The target is a bacterial four helix bundle protein.

Target sequence: MTKQELENRLIDFAASIILLTITFEKNYAGNHLLGQITRSSTSPALNYGEAQSAESKKDFIHKMGICLKELRETFVCLKIIEKANLSTDHERLTRAKTEANQLISIFVSSIKTSKNNP

Starting minibinder sequence: SNYIAYIVKVTEEEKERLRKLIKEGGLEGAYDYVKELVKDFIERNGLESILPKKKKATIFGIPSETEKYYLFQLDIELEDGDNHMFLILLPQ

Computed backbone of the complex, before any changes:
Amino acid sequence: MTKQELENRLIDFAASIILLTITFEKNYAGNHLLGQITRSSTSPALNYGEAQSAESKKDFIHKMGICLKELRETFVCLKIIEKANLSTDHERLTRAKTEANQLISIFVSSIKTSKNNP
Amino acid sequence: SNYIAYIVKVTEEEKERLRKLIKEGGLEGAYDYVKELVKDFIERNGLESILPKKKKATIFGIPSETEKYYLFQLDIELEDGDNHMFLILLPQ
């Protein structure tokens, strides 16, 4: 997968999460999670863009680590949304969880490869 | 720090104006109008108290080919670390 293809997947992932938030229950739990998942779902695309301009391997790995952390937080938020039944768009929720898992795997592998190739 | 997100609903006229600006200048060509729409939303919803506390504001646009939407997001980070995120979803 090219750098451009991964960046596009992160952008599309962020958009799909924001579209999911339109369906959230309007209550204290839904409002709180809206803010948290909006930040965590958009941050990976922004940080991955910065990682492409990294001046060192250490800086690249650090920025990739931020992406991974935010993706894991997004996945946790999606599990909470599902368990608390906060969204009526069950199909989008399922697709979002699947994509989050796949993106997490990609970043885990990329960071591991970067650490193993000085 | 708290992250608070707002969906800024736009009228059909506002959508058409955004599309025109995007056609003429790309996503960034719409930023000034997005700021105006968010300012109007802040005023209509009684959120003006966040403006004097602003530490930093960031704006970006994301085109989704899969979902056929443009997402615009304006973040206002306050001095206390709270972040207010204003979102506009525009069908392509």
């Amino acid at each position: 997968m090219t750098k451009q293809e991964l960046e596009n997947r992160l952008i599309d992932f962020a958009a799909s999460i924001i579209l999911l938030t339109i369906t959230f229950e309007k209550n204290y739990a839904g409002n709180h999670l809206l803010g948290q998942i909006t930040r965590s779902s958009t941050s990976p695309a922004l940080n991955y863009g910065e990682a492409q301009s990294a001046e060192s391997k250490k800086d690249f790995i650090h920025k990739m680590g931020i992406c991974l952390k935010e993706l894991r937080e997004t996945f946790v938020c999606l599990k909470i949304i599902e368990k608390a039944n906060l969204s009526t768009d069950h199909e989008r929720l399922t697709r979002a969880k699947t994509e989050a898992n796949q993106l997490i795997s990609i970043f885990v592998s990329s960071i591991k490869t970067s650490k193993n190739n000085p | 720090s708290n992250y608070i997100a707002y969906i800024v609903k736009v009228t059909e006229e506002e959508k058409e104006r955004l599309r025109k600006l995007i056609k003429e200048g790309g996503l960034e060509g719409a930023y000034d109008y997005v700021k105006e729409l968010v300012k109007d939303f802040i005023e209509r919803n009684g959120l003006e108290s966040i403006l004097p506390k602003k530490k930093k504001a960031t704006i970006f646009g994301i085109p989704s080919e899969t979902e056929k939407y443009y997402l615009f997001q304006l973040d206002i980070e306050l001095e206390d670390g709270d972040n207010h995120m204003f979102l506009i979803l525009l069908p392509q």

All structures here are computed, so every effect on binding is a prediction rather than a measurement.

Q: Does I7->H + L71->I turn the starting design into a better or a worse predicted binder?

A: A far worse one. In the parent, the best design so far, binder I7 on strand 1 grazes target T21, and L71 on strand 3 rests against target I18. The candidate cannot be placed reliably on the target, and the two effects cannot be separated here.

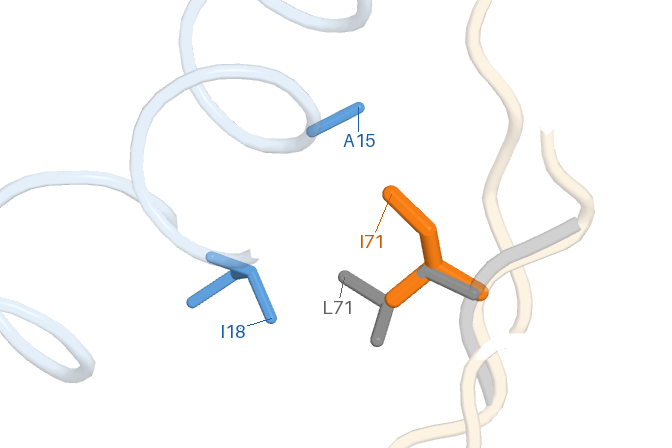
L71->I is overlaid on the parent's pose near target A15 and I18, with the old side chain gray, the new one orange and target residues blue. Each close-up shows one of several predicted models, with close polar atoms joined by dashes; a bond that most other predictions lack is treated as absent in the text.

Q: Is predicted binding enhanced by Q73->S?

A: No, it is greatly diminished. Binder Q73, on strand 3, only brushes target T38 and T42, yet the shorter serine leaves no dependable binding mode. Such light contacts do not explain so large a loss.

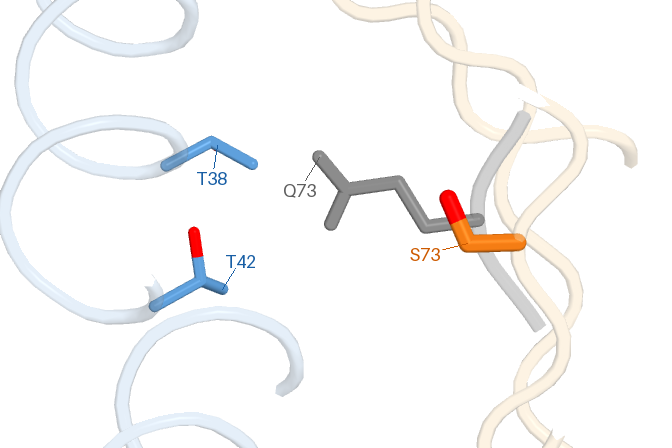
Q73->S is shown with target T38 and T42.

Q: Is L71->I alone predicted to strengthen or weaken binding?

A: It is predicted to weaken it sharply. Leucine lies against target I18, while isoleucine leaves the binder's placement uncertain. Both are hydrophobic, but isoleucine branches closer to the backbone and may fit poorly among this parent's side chains.

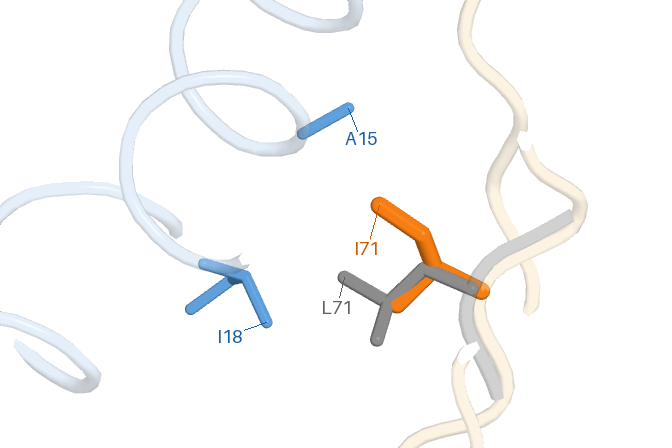
L71->I is overlaid on the parent's pose beside target A15 and I18.

Q: Relative to the parent, is P63->F + L89->V modelled as a tighter or a looser binder?

A: Much tighter, and this candidate becomes the parent. On strand 2, binder P63 grazes target I11 and D12, and F63 grazes only I11. On strand 4, binder L89 contacts target I18, L19 and I22, while the smaller valine keeps just I22. Elsewhere, binder A5 gains contact with target T38, E67 reaches target A15, and Y69 hydrogen bonds to that alanine's backbone. Removing a proline from a strand or trimming the leucine may let the sheet settle better, but neither substitution can be credited alone.

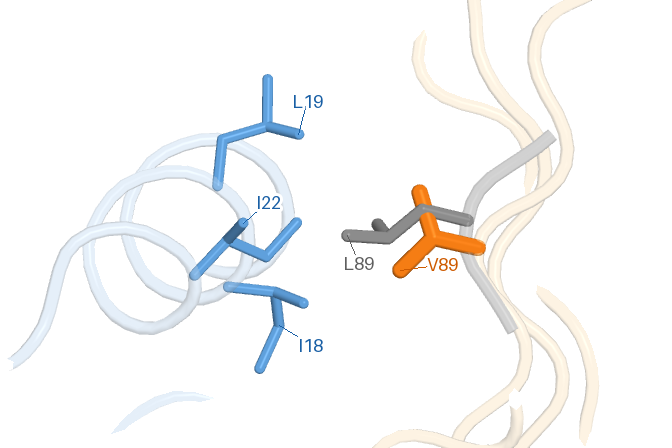
L89->V is shown with target I18, L19 and I22.

Q: If I7->H goes into this parent, is the complex expected to be more or less stable?

A: Far less stable. Binder I7 has no consistent target contact here, and histidine yields no trustworthy model of the complex. The polar ring may lack a suitable partner in this parent's arrangement.

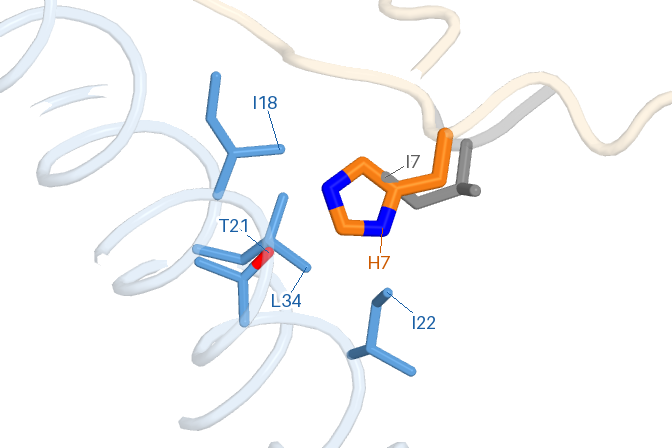
I7->H is shown with target I18, T21, I22 and L34.

Q: On this parent, is L71->I predicted to be affinity-enhancing, affinity-reducing or neutral?

A: Strongly affinity-reducing. Binder L71 still leans on target I18, and isoleucine again leaves the docking uncertain. The changes at binder positions 63 and 89 apparently do not make room for its shape.

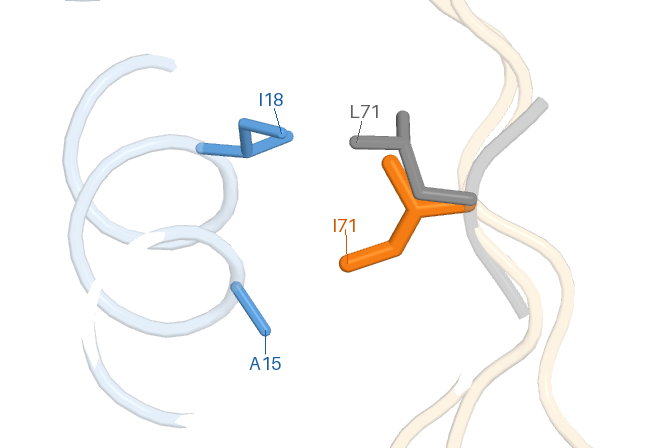
L71->I is shown with target A15 and I18.

Q: Does M85->N make a better or a worse predicted binder?

A: A much worse one. Binder M85, on strand 4, lies across target G35, T38 and R39, and with asparagine no convincing complex emerges. Glycine leaves a shallow hollow on a helix, which a long, flexible methionine probably fills better than a short polar amide.

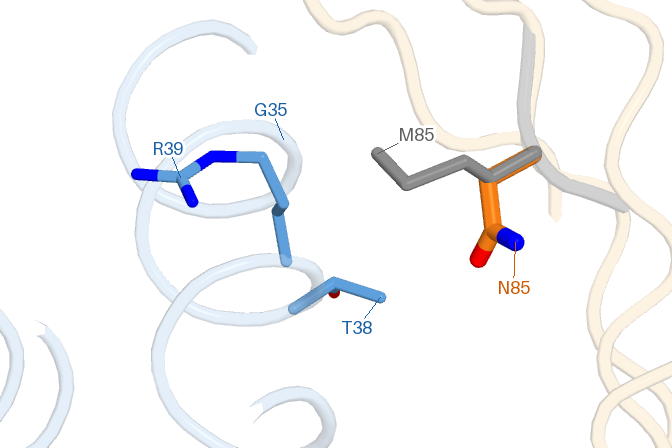
M85->N is overlaid on the parent's pose near target G35, T38 and R39.

Q: Is computed binding enhanced by Y3->W?

A: No, it falls steeply. On strand 1, tryptophan meets target G35 and R39 just as tyrosine does. However, binder A5 loses target T38, and binder E67 loses target A15 and S16. The larger ring may shift the binder enough to loosen distant contacts.

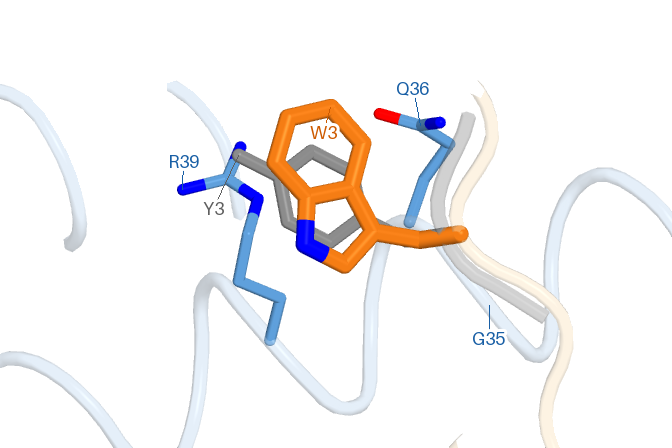
Y3->W is shown with target G35, Q36 and R39.

Q: Is Y69->V + L71->I predicted to strengthen or weaken binding?

A: It is predicted to strengthen it, and both substitutions carry forward. On strand 3, binder Y69 contacts target A15 and L19 and hydrogen bonds to the A15 backbone, whereas valine only skims the two residues. Binder I71 keeps leucine's contact with target I18 and adds A15. Since L71->I alone does badly on the same parent, Y69->V is what makes it acceptable, perhaps by clearing space next door. Valine's effect without the isoleucine is untested.

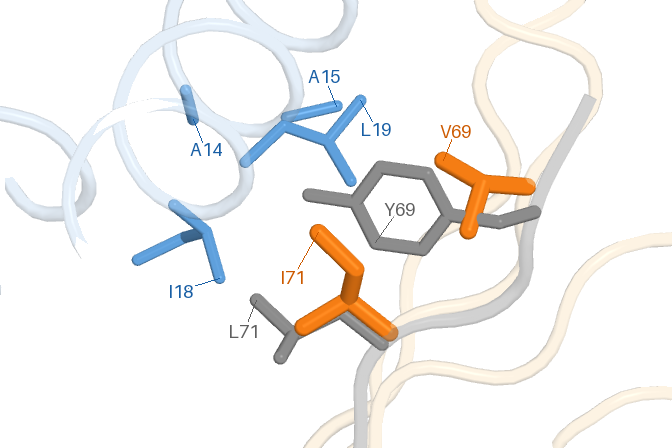
Y69->V + L71->I is shown with target A14, A15, I18 and L19.

Q: Relative to the parent, is T66->V predicted to bind more tightly or more loosely?

A: Far more loosely. Binder T66, in a loop, sits against target D12 and hydrogen bonds to it. Valine has a similar shape but no hydroxyl, and the candidate finds no reliable placement. A short, branched side chain may need that polar group to sit comfortably beside the carboxylate.

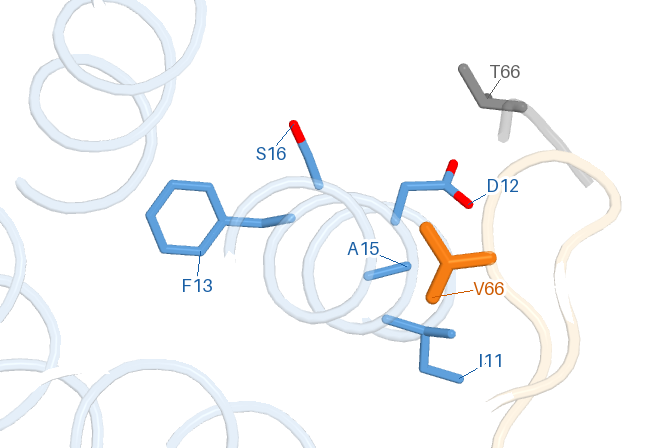
T66->V is overlaid on the parent's pose near target I11, D12, F13, A15 and S16.

Q: If A5->G + T66->M goes into the binder, is the modelled complex more or less stable?

A: About equally stable, so the parent stays. On strand 1, glycine trades alanine's contacts with target L34 and T38 for a backbone-to-backbone hydrogen bond with target N31. Binder M66 still touches target D12, without the hydrogen bond. Binder I4 gains target N31 and H32, and binder I7 gains target L34. These gains may offset the losses, so the hydrogen bond from position 66 appears dispensable in this setting.

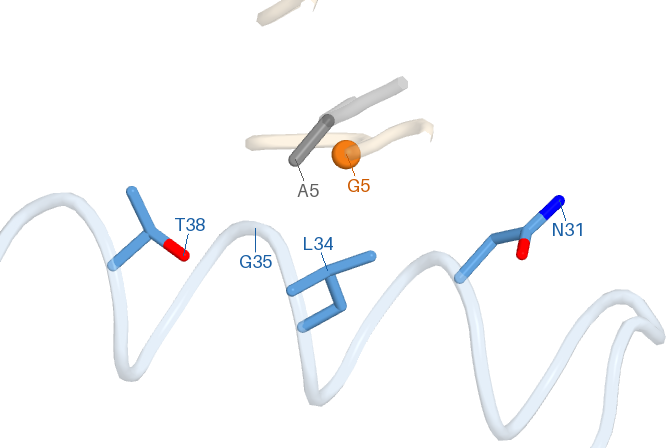
A5->G is shown with target N31, L34, G35 and T38.

Q: Do the predictions class M85->R + L87->M as affinity-enhancing, affinity-reducing or neutral?

A: Strongly affinity-reducing. Binder R85 replaces methionine's packing against target G35, T38 and R39 with hydrogen bonds to target T42 and the T38 backbone. Also on strand 4, M87 keeps leucine's contact with target T38 and adds I18. Binder V69 gains target L19, but A5 loses target T38 and F60 loses target T42 and L46. The new bonds seem not to repay the lost packing, and a positive charge near target R39 may hurt, though neither substitution is isolated.

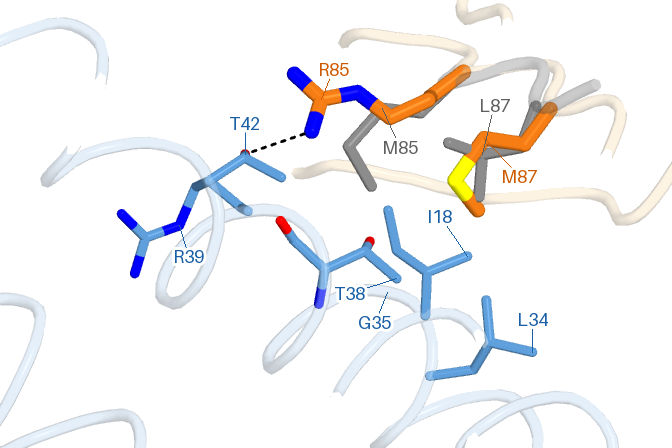
M85->R + L87->M is shown with target I18, L34, G35, T38, R39 and T42.

Q: Does I7->L give a better or a worse predicted binder?

A: Neither; it stays comparable, and the parent is kept. Isoleucine brushes target T21 and leucine brushes target I22, so one marginal contact replaces another.

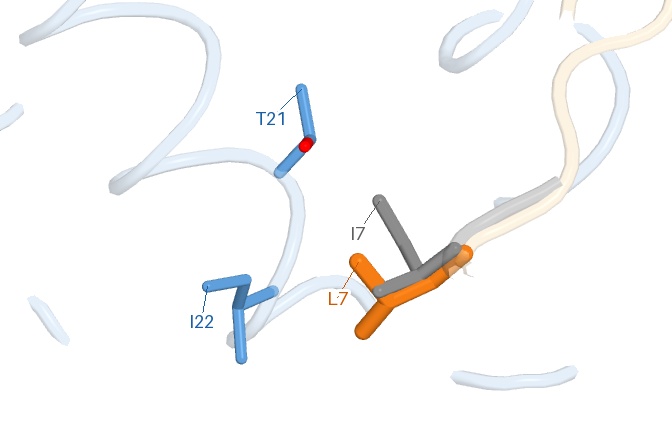
I7->L is shown with target T21 and I22.

Q: Is binding expected to be enhanced by S64->P?

A: No, it is greatly diminished. Binder S64, on strand 2, hydrogen bonds to target D12, while proline merely rests against target D12 and A15. Binder I7 gains target I22, and E65 gains packing and a hydrogen bond with target N8. However, binder A5 loses target T38, and F60 loses target T42 and L46. Proline cannot donate a hydrogen bond and constrains the backbone, which may unseat the sheet.

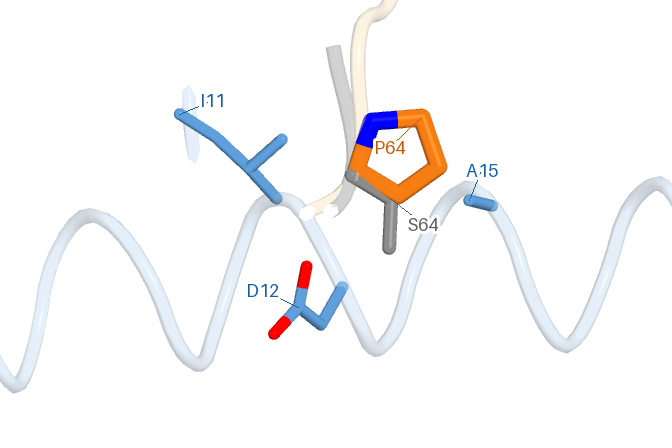
S64->P is shown with target I11, D12 and A15.

Q: On the present parent, is I7->H predicted to strengthen or weaken binding?

A: It is predicted to strengthen it, and the candidate becomes the parent. Where isoleucine only grazes target T21, histidine hydrogen bonds to it and nestles against target I22 and L34. This parent differs from the one where I7->H alone does badly only by Y69->V + L71->I. That pair may position the sheet so that the ring can reach its polar partner.

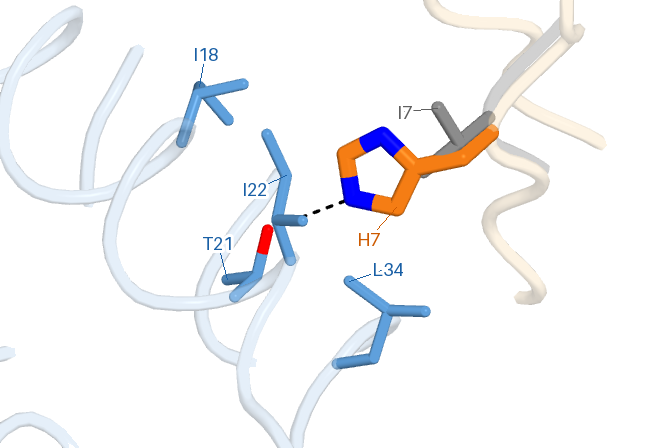
I7->H is shown with target I18, T21, I22 and L34.

Q: Relative to the parent, is E65->R + V69->I modelled as a tighter or a looser binder?

A: Much looser. Binder E65, in a loop, lightly touches target D12, and V69 skims target A15 and L19. Arginine might seem a good match for the aspartate, but the candidate has no well-defined binding mode. The contacts do not explain the loss or show which substitution causes it.

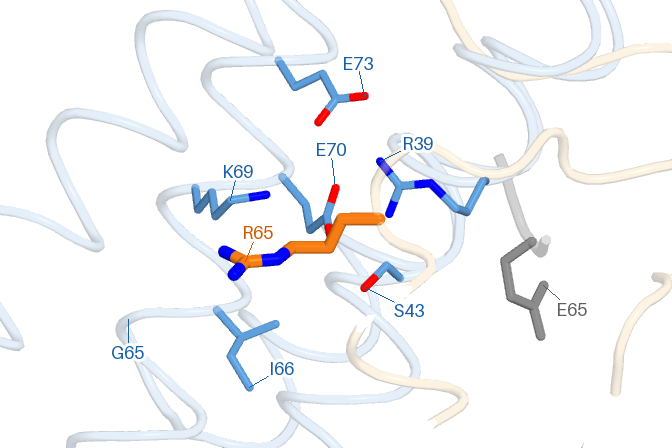
E65->R is overlaid on the parent's pose, with target R39, S43, G65, I66, K69, E70 and E73 drawn.

Q: If H7->F + I62->Y goes into the binder, is the complex predicted to be more or less stable?

A: Less stable, so the parent stays. Phenylalanine contacts target T21, I22 and L34 but cannot make histidine's hydrogen bond. On strand 2, tyrosine keeps isoleucine's contacts with target I11 and A15 and adds A14. Binder E65 gains a backbone hydrogen bond to target D12, while V89 loses target I22. The missing bond to target T21 or the extra bulk at binder position 62 could be responsible.

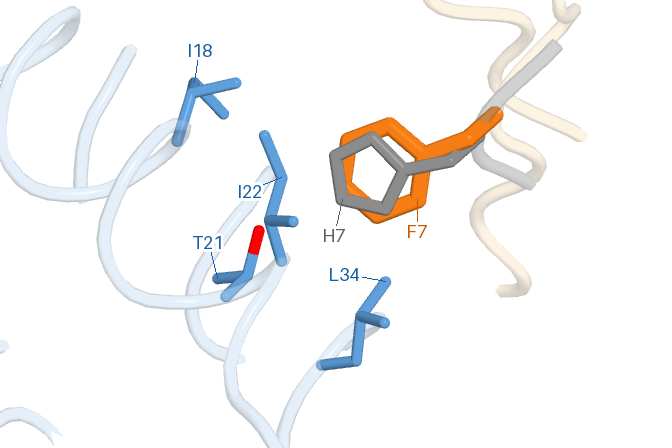
H7->F is shown with target I18, T21, I22 and L34.

The best design overall carries I7->H + P63->F + Y69->V + L71->I + L89->V. Its interface is modelled with confidence, and it is predicted to bind far better than the start.

Final sequence: SNYIAYHVKVTEEEKERLRKLIKEGGLEGAYDYVKELVKDFIERNGLESILPKKKKATIFGIFSETEKVYIFQLDIELEDGDNHMFLIVLPQ

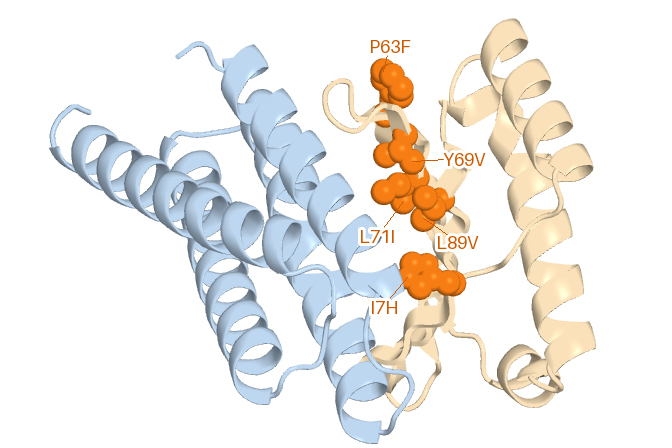
The final complex is shown with the target pale blue, the binder pale orange and the side chains that differ from the start as orange spheres.

The predictions favor a sheet that lays mostly hydrophobic side chains across two target helices. On one helix, binder I62, I71 and V89 cover target I11, A15, I18 and I22. On the other, binder Y3, A5, F60 and M85 cover target L34, G35, T38, R39, T42 and L46. Binder L87 spans the two.

The favored polar groups have specific partners. Binder S64 and T66 hydrogen bond to target D12, binder E67 forms a salt bridge with target R92, and binder H7 hydrogen bonds to target T21. Context matters within the binder: I71 is favored only alongside V69, and H7 only once both are present.

The predictions argue against tryptophan at binder position 3, proline at 64, valine at 66, serine at 73 and asparagine at 85. They also disfavor M85->R + L87->M, E65->R + V69->I and H7->F + I62->Y, each judged only as a pair.